# Single replacements in an antibody Fv against an actinomycete galectin

The target is a galectin from Actinomycetes, possibly one domain of the full protein. All structures here are computed models, and every outcome is an estimate derived from predicted interface scores; nothing has been measured.

Target sequence: MNEYFYFEVGQYERHLVEYHYDRMWGRVRITVDHHPVVQSSLLLSFAMTKRFEFTVGHQERHHVIIDKTRKVLLAGFRPSTYNVYVDGRFAFAHEAV

Starting Fv, VH then VL, each chain numbered sequentially from its first residue: VH: DVHLQESGPGLVKPSQSLSLTCYVTGYSITSFYDLTWIRQFPGNKLEWMGYIFYNGITYYNPSLKNRISITRDTSKNQFFLKLNSVTAEDTASYYCAALPLVNTPNGYYWGQGTTLTVSS VL: QIVLTQSPAIMSASPGEKVTLTCSASSTVNTGFLYWYQQKPGSSPKLWIYSASNLASGVPARFSGSGSGTSYSLTISSLEAEDGASYFCHQGSLVPDTFGGGTKLEIK

Predicted complex (target, then binder):
């Protein structure tokens, strides 16, 4: 099962952020305009919340945080919840199915 | 750890071109970084000169348009500044710098700087 | 272009005093990209504060940063002799990047 969501960042300079998570292998992939910025494995991670932070934009910059929260310890096969922040302000939550 | 080091001629005559090299170690310049040149005039005023973004696109300070070029050689992990038609007003310390874009921005990594004097 | 104004250009204070340096912006700056640098003669600028309020590695706890929008400050709670330097603010949220003119802090 894969978890996927996307959103745009920027007012005058817009960028597409895409998030992919492979529950089977614990692989995270985050892209900005199809350019990989995060590729990691959470297969052996025990943290209840994993934070991904990165900067988006060239002439107009924004700080993006994606917090991935697990339901229970070692919940690699269960759907996660996500909280997305832009410039330190909450933007939206995403509940994976 | 990221390290940047400028290299250049030290002295340039008016109307000639300035060329500087930034040597980057400890990180690939094709990674998620934006690269820039900044200069500091006598009297300590700082001026941002331009970016070469991680995707290779450049953006220059309008005050330097038509005179500035920033390029890179990813195989050598180096990037370059060229400034044409220099005058005494271009006398400054020149710094290369890098902005990491992943894993919490901690601001710019700066080189040591190199002083360039434009003199007749 | 966002103009950063630092005033005064030169400030003098004694060890033990509380010192506040200001940086005013002509329009709103994204606080996540507001930086402060310390520079001593003969050295490059050193990152001192990032994201308006976070201390860079190795910066003494007597330093703090605050502000949002168009008004930012760097505060030294109890001045030490080693704090004599020039301090610059920098915004990197909207190109072109801009720097304040700096405040030179002299120790009496």
């Amino acid at each position: 099962m894969n978890e996927y969501f996307y959103f745009e960042v920027g007012q005058y300079e817009r960028h597409l952020v895409e998030y992919h998570y492979d529950r089977m292998w614990g692989r995270v992939r985050i892209t900005v305009d199809h350019h990989p910025v995060v590729q990691s494995s959470l297969l052996l991670s025990f943290a209840m919340t994993k934070r991904f932070e990165f900067t988006v934009g060239h002439q107009e910059r924004h700080h993006v945080i994606i917090d991935k929260t697990r339901k229970v310890l070692l919940a690699g096969f269960r759907p996660s919840t996500y909280n997305v922040y832009v410039d330190g302000r909450f933007a939206f939550a995403h509940e994976a199915v | 750890d990221v390290h940047l080091q400028e290299s250049g001629p030290g002295l340039v005559k008016p109307s000639q071109s300035l060329s500087l090299t930034c040597y980057v170690t400890g990180y690939s310049i094709t990674s998620f970084y934006d690269l820039t040149w900044i200069r500091q005039f006598p009297g300590n005023k700082l001026e941002w000169m331009g970016y070469i973004f991680y995707n290779g696109i450049t953006y220059y300070n309008p005050s330097l348009k038509n005179r500035i070029s920033i390029t890179r050689d990813t195989s050598k992990n180096q990037f370059f500044l060229k400034l044409n038609s220099v005058t005494a007003e271009d006398t400054a310390s020149y710094y290369c710098a890098a902005l990491p874009l992943v894993n919490t921005p901690n601001g710019y990594y700066w080189g040591q700087g190199t002083t360039l004097t434009v003199s007749s | 272009q966002i103009v950063l104004t630092q005033s005064p250009a030169i400030m003098s204070a004694s060890p033990g005093e509380k010192v506040t340096l200001t940086c005013s912006a002509s329009s709103t700056v994204n606080t996540g990209f507001l930086y402060w640098y310390q520079q001593k003669p003969g050295s490059s600028p050193k990152l001192w504060i990032y994201s308006a309020s976070n201390l860079a590695s190795g910066v003494p706890a007597r330093f703090s940063g605050s502000g949002s929008g168009t008004s930012y400050s760097l505060t030294i709670s109890s001045l030490e002799a080693e704090d004599g330097a020039s301090y610059f603010c920098h915004q990197g949220s909207l190109v072109p990047d801009t720097f304040g003119g700096g405040t030179k802090l002299e120790i009496k």

## Trial 1: VH N55D

The replacement N55D, in CDR-H2 of VH, is superior by the score to the starting sequence. N55 hydrogen-bonds to H58 of the target, and D55 keeps that bond while bringing a negative charge. Histidine can carry a positive charge, so an acid may suit this spot better than a neutral amide. Nearby, VH I57 now packs against H58, while VL L94 loses its contact with target E60. N55D is carried forward into the parent sequence.

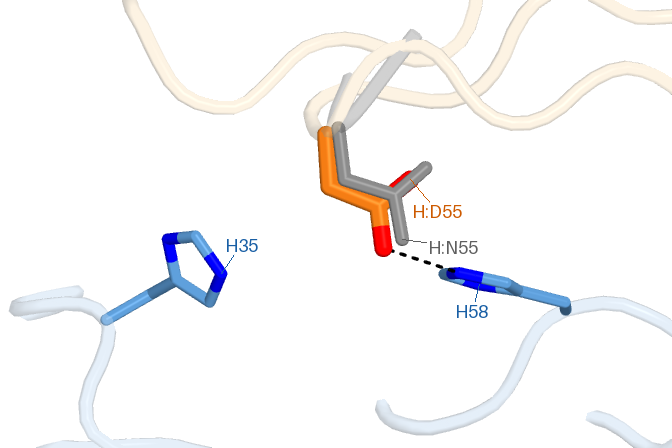
Close-up of VH N55D with target residues H35 and H58; the old side chain is gray, the new one orange and the target blue. In every panel, a dashed line is a polar contact in that particular model; only those that persist from model to model count as bonds in the text.

## Trial 2: VH Y108K

Y108K, in CDR-H3, is far inferior to the parent sequence by the score. In the parent, Y108 makes only marginal contact with target R61. With K108 the model settles on no reliable binding pose, so there are no new contacts to compare. A plausible reason is charge: lysine places a positive group near an arginine, and like charges repel. The parent sequence stays as it was, with D55.

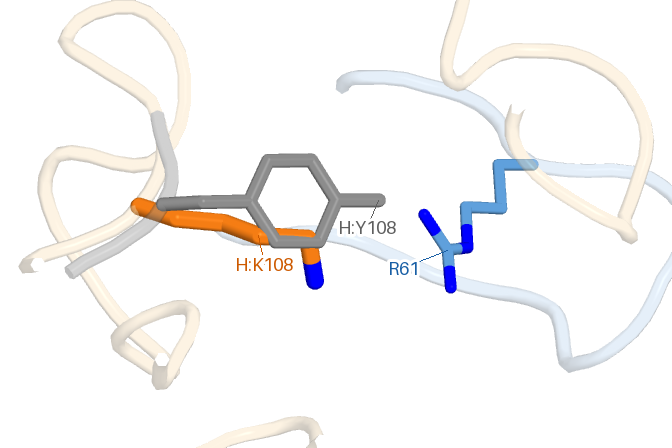
Close-up of VH Y108K with target residue R61.

## Trial 3: VH L101P

By the score, L101P in CDR-H3 falls far below the parent sequence. L101 pairs backbone to backbone with target T55 and also rests its side chain on that residue. The proline variant yields no dependable pose. Proline lacks the backbone N–H that other residues have and is more rigid, so it is probably a poor fit where the backbone itself bonds to the target. L101 is retained.

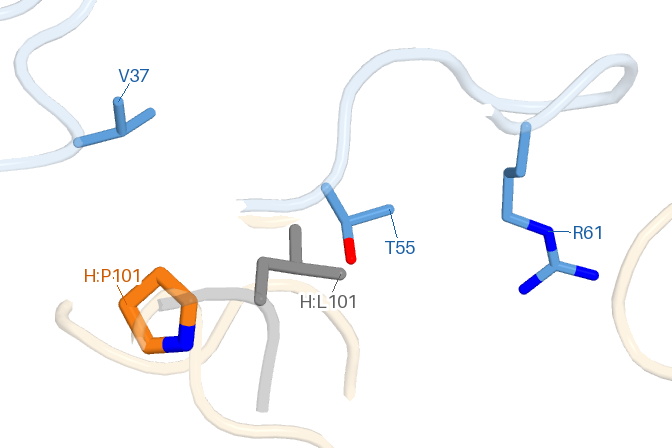
Close-up of VH L101P with target residues V37, T55 and R61.

## Trial 4: VH Y51E

Y51E, in CDR-H2, is inferior to the parent sequence by the score. Y51 packs on target R61; E51 forms a salt bridge with it instead, an apparently good match of charges. Other contacts shift, however. VH Y33 gains packing on T55 and a hydrogen bond to the backbone of G57, and D55 touches H35, but F32 leaves H35 and V37, and Y54 leaves H58. The lost aromatic packing may outweigh the new ion pair. Y51 is kept.

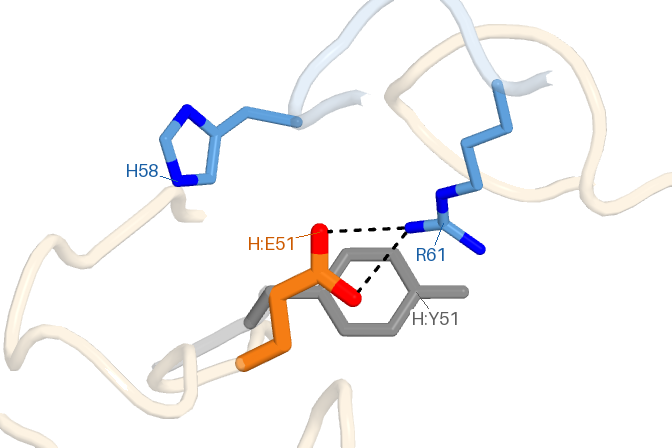
Close-up of VH Y51E with target residues H58 and R61.

## Trial 5: VH D34L

The score places D34L, in CDR-H1, far below the parent sequence. D34 makes a salt bridge with target R61. Leucine is similar in size but has no charge, and the model no longer finds a pose it can support. The likely reason is that R61 is left without its acidic partner. D34 remains in the parent sequence.

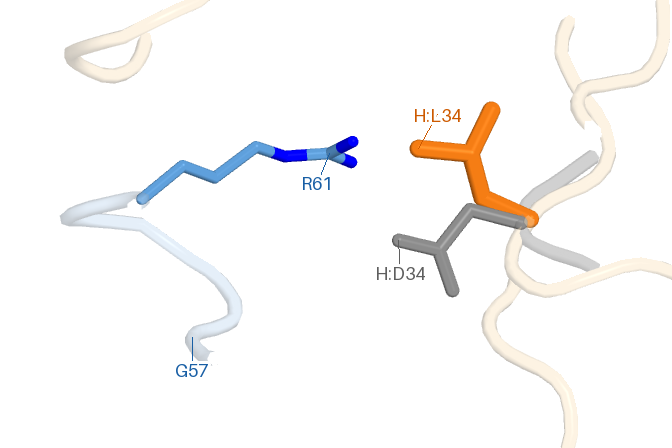
Close-up of VH D34L, with the variant laid onto the earlier design's pose, and target residues G57 and R61.

## Trial 6: VL V95Y

V95Y, in CDR-L3 of VL, is inferior by the score. Its own contacts look unchanged: V95 and Y95 alike pair through the backbone with target Q59 and pack on it. The differences lie in VH, where F32 loses H35 and Y54 loses H58, while D55 gains H35 and Y59 gains H58. The larger tyrosine may disturb this arrangement, though the contacts do not prove it. V95 stays.

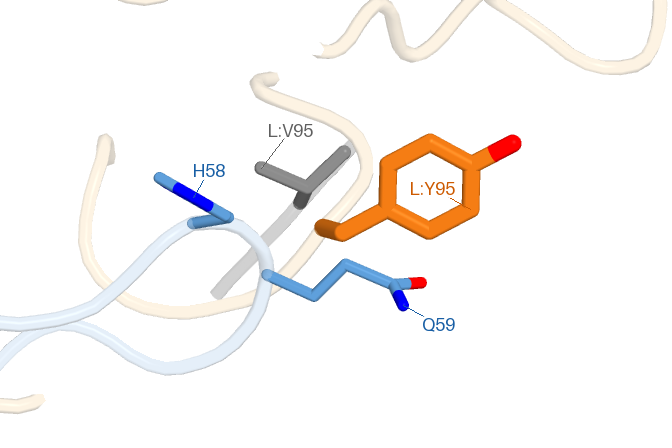
Close-up of VL V95Y with target residues H58 and Q59.

## Trial 7: VH N103G

N103G, in CDR-H3, is superior to the parent sequence by the score. The backbone pairing with target E53 is the only contact listed for N103, and G103 preserves it, so the asparagine side chain appears dispensable. Elsewhere in VH, F32 moves from H35 to V32 and D55 touches H35; in VL, N30 loses its hydrogen bond to the backbone of R61. These mixed shifts do not clearly explain the gain. G103 joins D55 in the parent sequence.

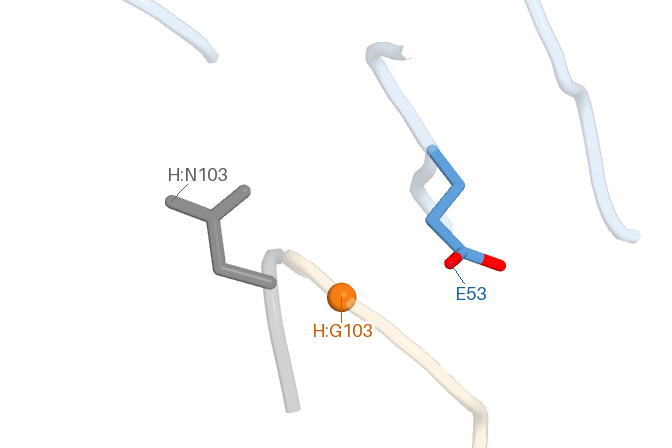
Close-up of VH N103G with target residue E53.

## Trial 8: VH F32Y

With F32Y, in CDR-H1, the design is again superior by the score. F32 packs on target V32 and V37. Y32 holds on to V37, gives up V32, and adds a hydrogen bond from its side chain to the backbone of T55. Tyrosine thus keeps an aromatic ring against a nonpolar residue while its hydroxyl meets a polar need, which may account for the improvement. VH Y51 also gains a hydrogen bond to R61. The parent sequence now carries D55, G103 and Y32.

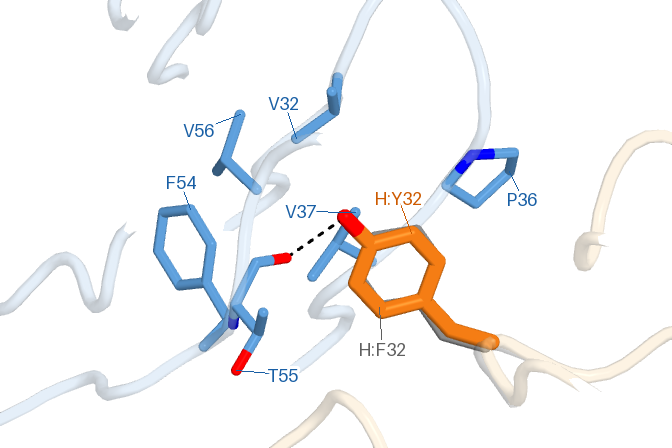
Close-up of VH F32Y with target residues V32, P36, V37, F54, T55 and V56.

## Trial 9: VH L99Q

L99Q, in CDR-H3, is inferior to the parent sequence by the score. L99 packs on target R61, and Q99 hydrogen-bonds to it instead, so the local exchange looks reasonable. Around it, Y54 no longer packs on H58, D55 loses its hydrogen bond to H58, and Y59 loses the one to Q59. New contacts from Y51 and Y59 to H58 seem not to compensate. L99 is kept.

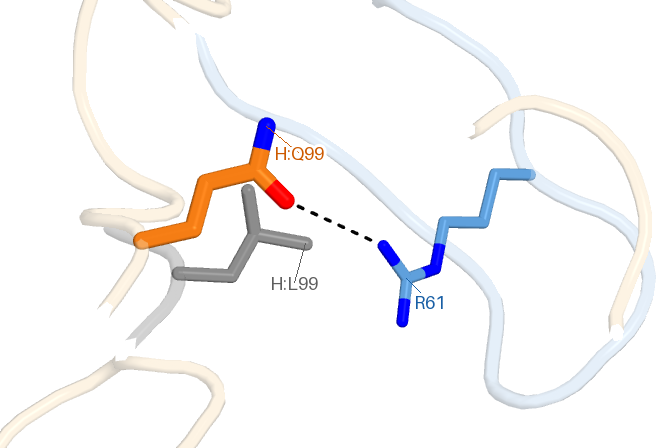
Close-up of VH L99Q with target residue R61.

## Trial 10: VH Y59G

Y59G, in CDR-H2, is far inferior by the score. Y59 both packs on target Q59 and hydrogen-bonds to it; G59, having no side chain, makes no lasting contact with the target. The simplest inference is that the ring and hydroxyl are both missed. Y51 also swings its contacts from R61 to H58, and Y54 loses H58, while VL N30 gains packing on D87. Y59 stays in the parent sequence.

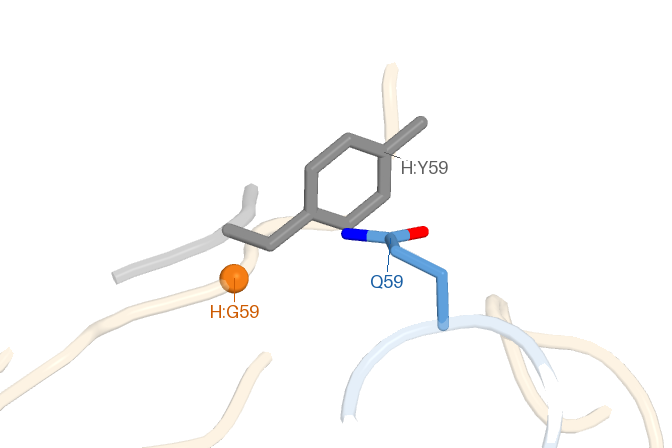
Close-up of VH Y59G with target residue Q59.

## Trial 11: VH Y51I

Y51I, a second replacement at this CDR-H2 position, is level with the parent sequence by the score. Y51 packs on target R61 and hydrogen-bonds to it, whereas I51 scarcely reaches it. Y54 also loses H58, and Y59 its hydrogen bond to Q59. That so much contact disappears without a penalty is not explained by the contacts, but it suggests that R61 does not depend on Y51. The parent sequence keeps Y51.

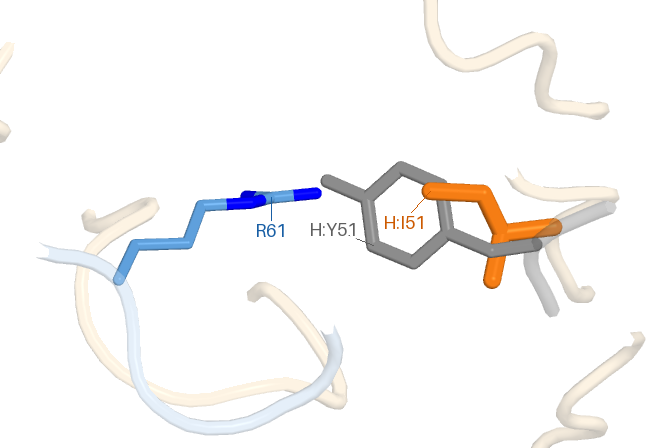
Close-up of VH Y51I with target residue R61.

## Trial 12: VL G32Y

G32Y, in CDR-L1, scores about the same as the parent sequence. G32 has no lasting contact with the target, while Y32 of VL packs on H63, D87 and G88. Against this, VH Y51 loses its hydrogen bond to R61. The added aromatic surface evidently brings no net predicted benefit, and the contacts do not say why. G32 is retained.

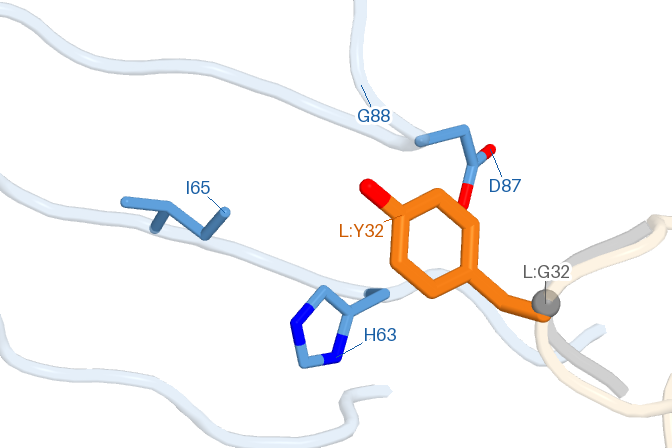
Close-up of VL G32Y with target residues H63, I65, D87 and G88.

## Trial 13: VH Y54F

Y54F, in CDR-H2, is far inferior to the parent sequence by the score, although it removes only a hydroxyl. Y54 packs on target H35 and H58; F54 keeps H35 alone. D55 loses its hydrogen bond to H58, and Y51 turns from R61 to H58. No hydrogen bond from Y54 to the target is seen in the parent, so the hydroxyl's role is unclear, but this polar surface seems to favor tyrosine. Y54 stays.

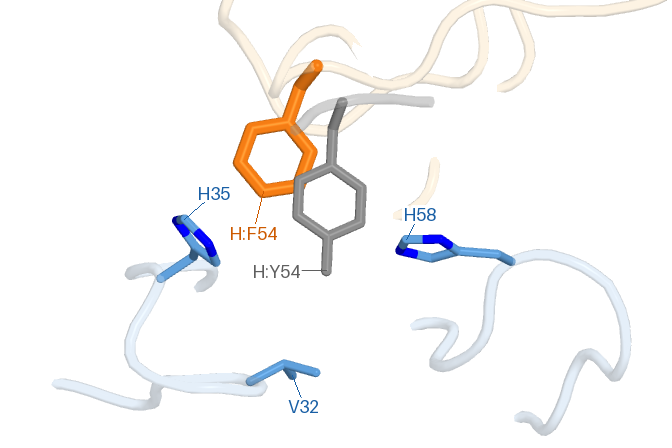
Close-up of VH Y54F with target residues V32, H35 and H58.

## Trial 14: VH Y32D

Y32D, which revisits the CDR-H1 position of trial 8, is far inferior by the score. Y32 packs on target V37 and hydrogen-bonds to the backbone of T55. D32 only grazes P36 and V37, and the hydrogen bond is gone. A small, charged side chain is probably a poor partner for these nonpolar residues. VL N30 gains packing on D87, with no evident rescue. Y32 is kept.

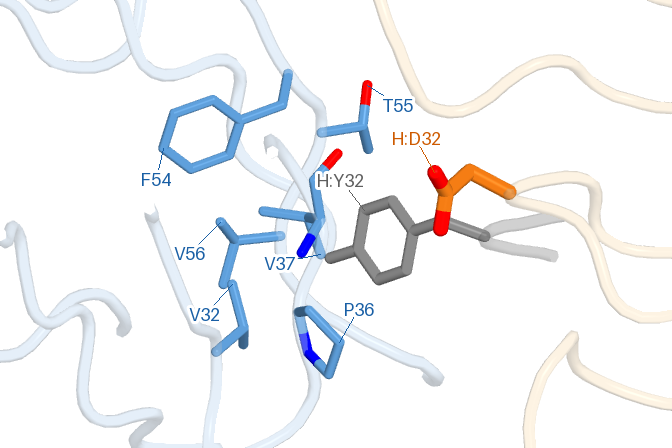
Close-up of VH Y32D with target residues V32, P36, V37, F54, T55 and V56.

## Trial 15: VH F53W

By the score, F53W in CDR-H2 is far inferior to the parent sequence. F53 packs on target H58, and W53 does the same while also reaching G57. Yet Y54 loses H58, and Y51 gives up R61 for a hydrogen bond to the backbone of H58. Tryptophan's greater bulk may crowd the neighboring tyrosines, so more local contact does not mean a better interface. F53 remains.

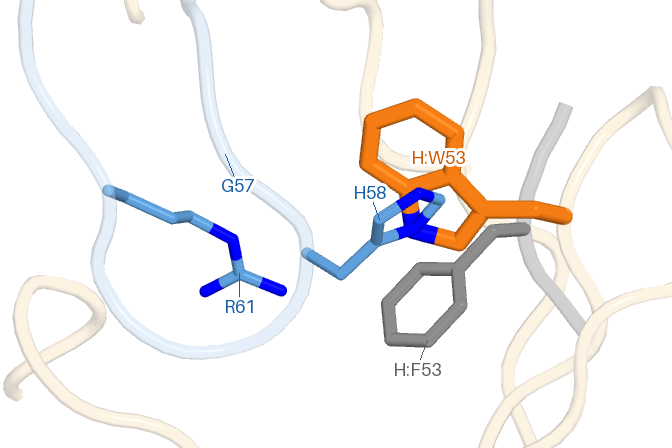
Close-up of VH F53W with target residues G57, H58 and R61.

## Trial 16: VH G103R

G103R, at the CDR-H3 position of trial 7, is far inferior by the score. The backbone pairing with target E53 survives in R103, but the long, positive side chain forms no recorded salt bridge with that acid. Y51 loses its hydrogen bond to R61, a loss that other variants bear without penalty. Arginine's bulk may be the problem, though the contacts do not account for so large a drop. G103 stays.

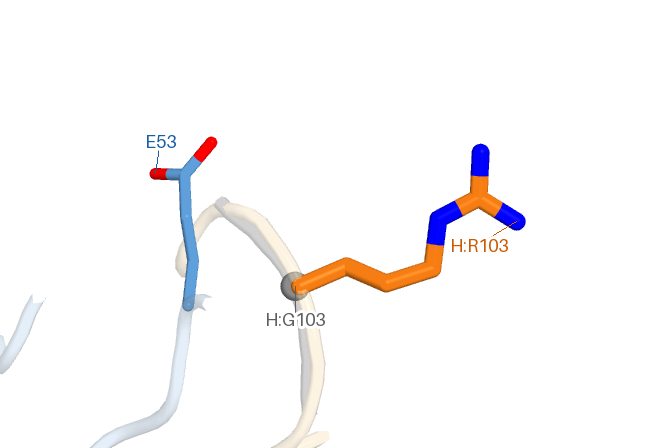
Close-up of VH G103R with target residue E53.

## Trial 17: VL G92Q

G92Q, in CDR-L3, is on a par with the parent sequence by the score. The backbone of G92 hydrogen-bonds to target R61, whereas Q92 hardly meets that residue. VL N30 gains a hydrogen bond from its side chain to the backbone of R61, which may offset the loss. G92 is retained.

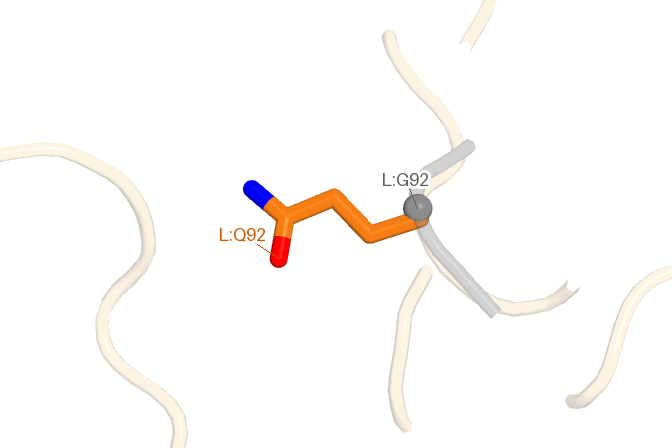
Close-up of VL G92Q, with no target residue close enough to be drawn.

## Trial 18: VL S93H

S93H, also in CDR-L3, is neither superior nor inferior by the score. S93 and H93 both pair backbone to backbone with target R61, so the side chain probably matters little here. VL L94 gains packing on E60, and VH Y51 loses its hydrogen bond to R61. S93 stays in the parent sequence.

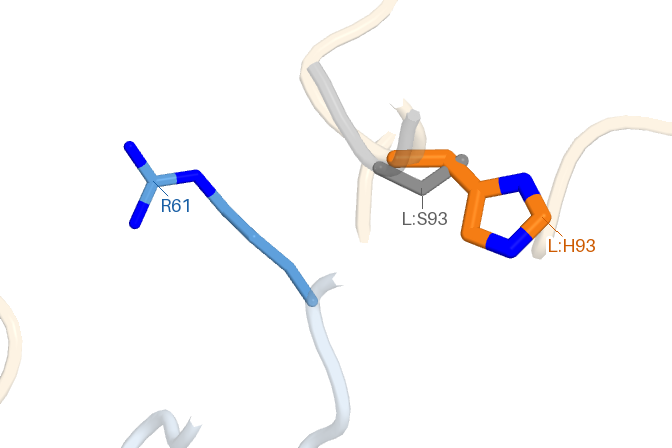
Close-up of VL S93H with target residue R61.

## Final design

The overall best is the parent sequence reached in trial 8, which carries VH N55D + N103G + F32Y. It is far superior to the starting sequence by the score.

Final Fv, VH then VL: VH: DVHLQESGPGLVKPSQSLSLTCYVTGYSITSYYDLTWIRQFPGNKLEWMGYIFYDGITYYNPSLKNRISITRDTSKNQFFLKLNSVTAEDTASYYCAALPLVGTPNGYYWGQGTTLTVSS VL: QIVLTQSPAIMSASPGEKVTLTCSASSTVNTGFLYWYQQKPGSSPKLWIYSASNLASGVPARFSGSGSGTSYSLTISSLEAEDGASYFCHQGSLVPDTFGGGTKLEIK

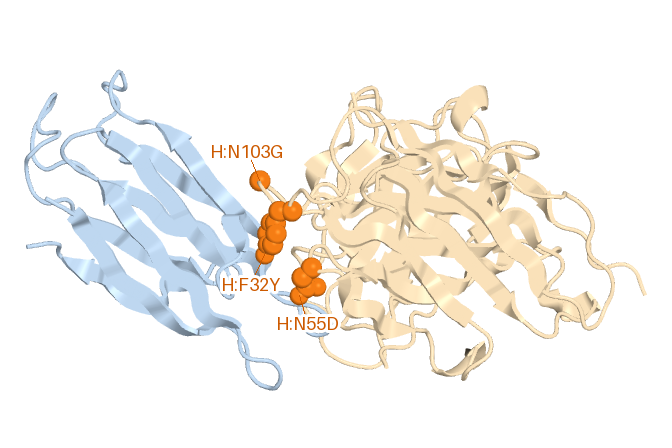
The whole final complex, with the target pale blue, the binder pale orange and the side chains that differ from the start shown as orange spheres.

## What this target wants from a binder

The predictions favor an acid facing target R61 from VH position 34, where leucine fails. Nearby, they disfavor lysine at VH 108. An acid at VH 51 is inferior despite its salt bridge, while isoleucine there is tolerated, so charge pairing helps only in the right place. Leucine is preferred over glutamine at VH 99.

Around H58, the predictions favor aspartate at VH 55, phenylalanine rather than tryptophan at VH 53, and tyrosine rather than phenylalanine at VH 54. Tyrosine at VH 59 serves Q59, and glycine cannot replace it.

Near V37 and T55, VH 32 does best with tyrosine, which is both aromatic and able to hydrogen-bond; aspartate is to be avoided. VH 101 needs a residue that can pair through its backbone, which argues against proline. Facing E53, VH 103 favors glycine over asparagine and strongly over arginine.

In VL, valine is preferred to tyrosine at position 95. Positions 32, 92 and 93 tolerate the one replacement tried at each, with no predicted gain. Across the trials, a new contact is a weak guide by itself: several variants gain one and still score lower, often as packing on H58 is lost.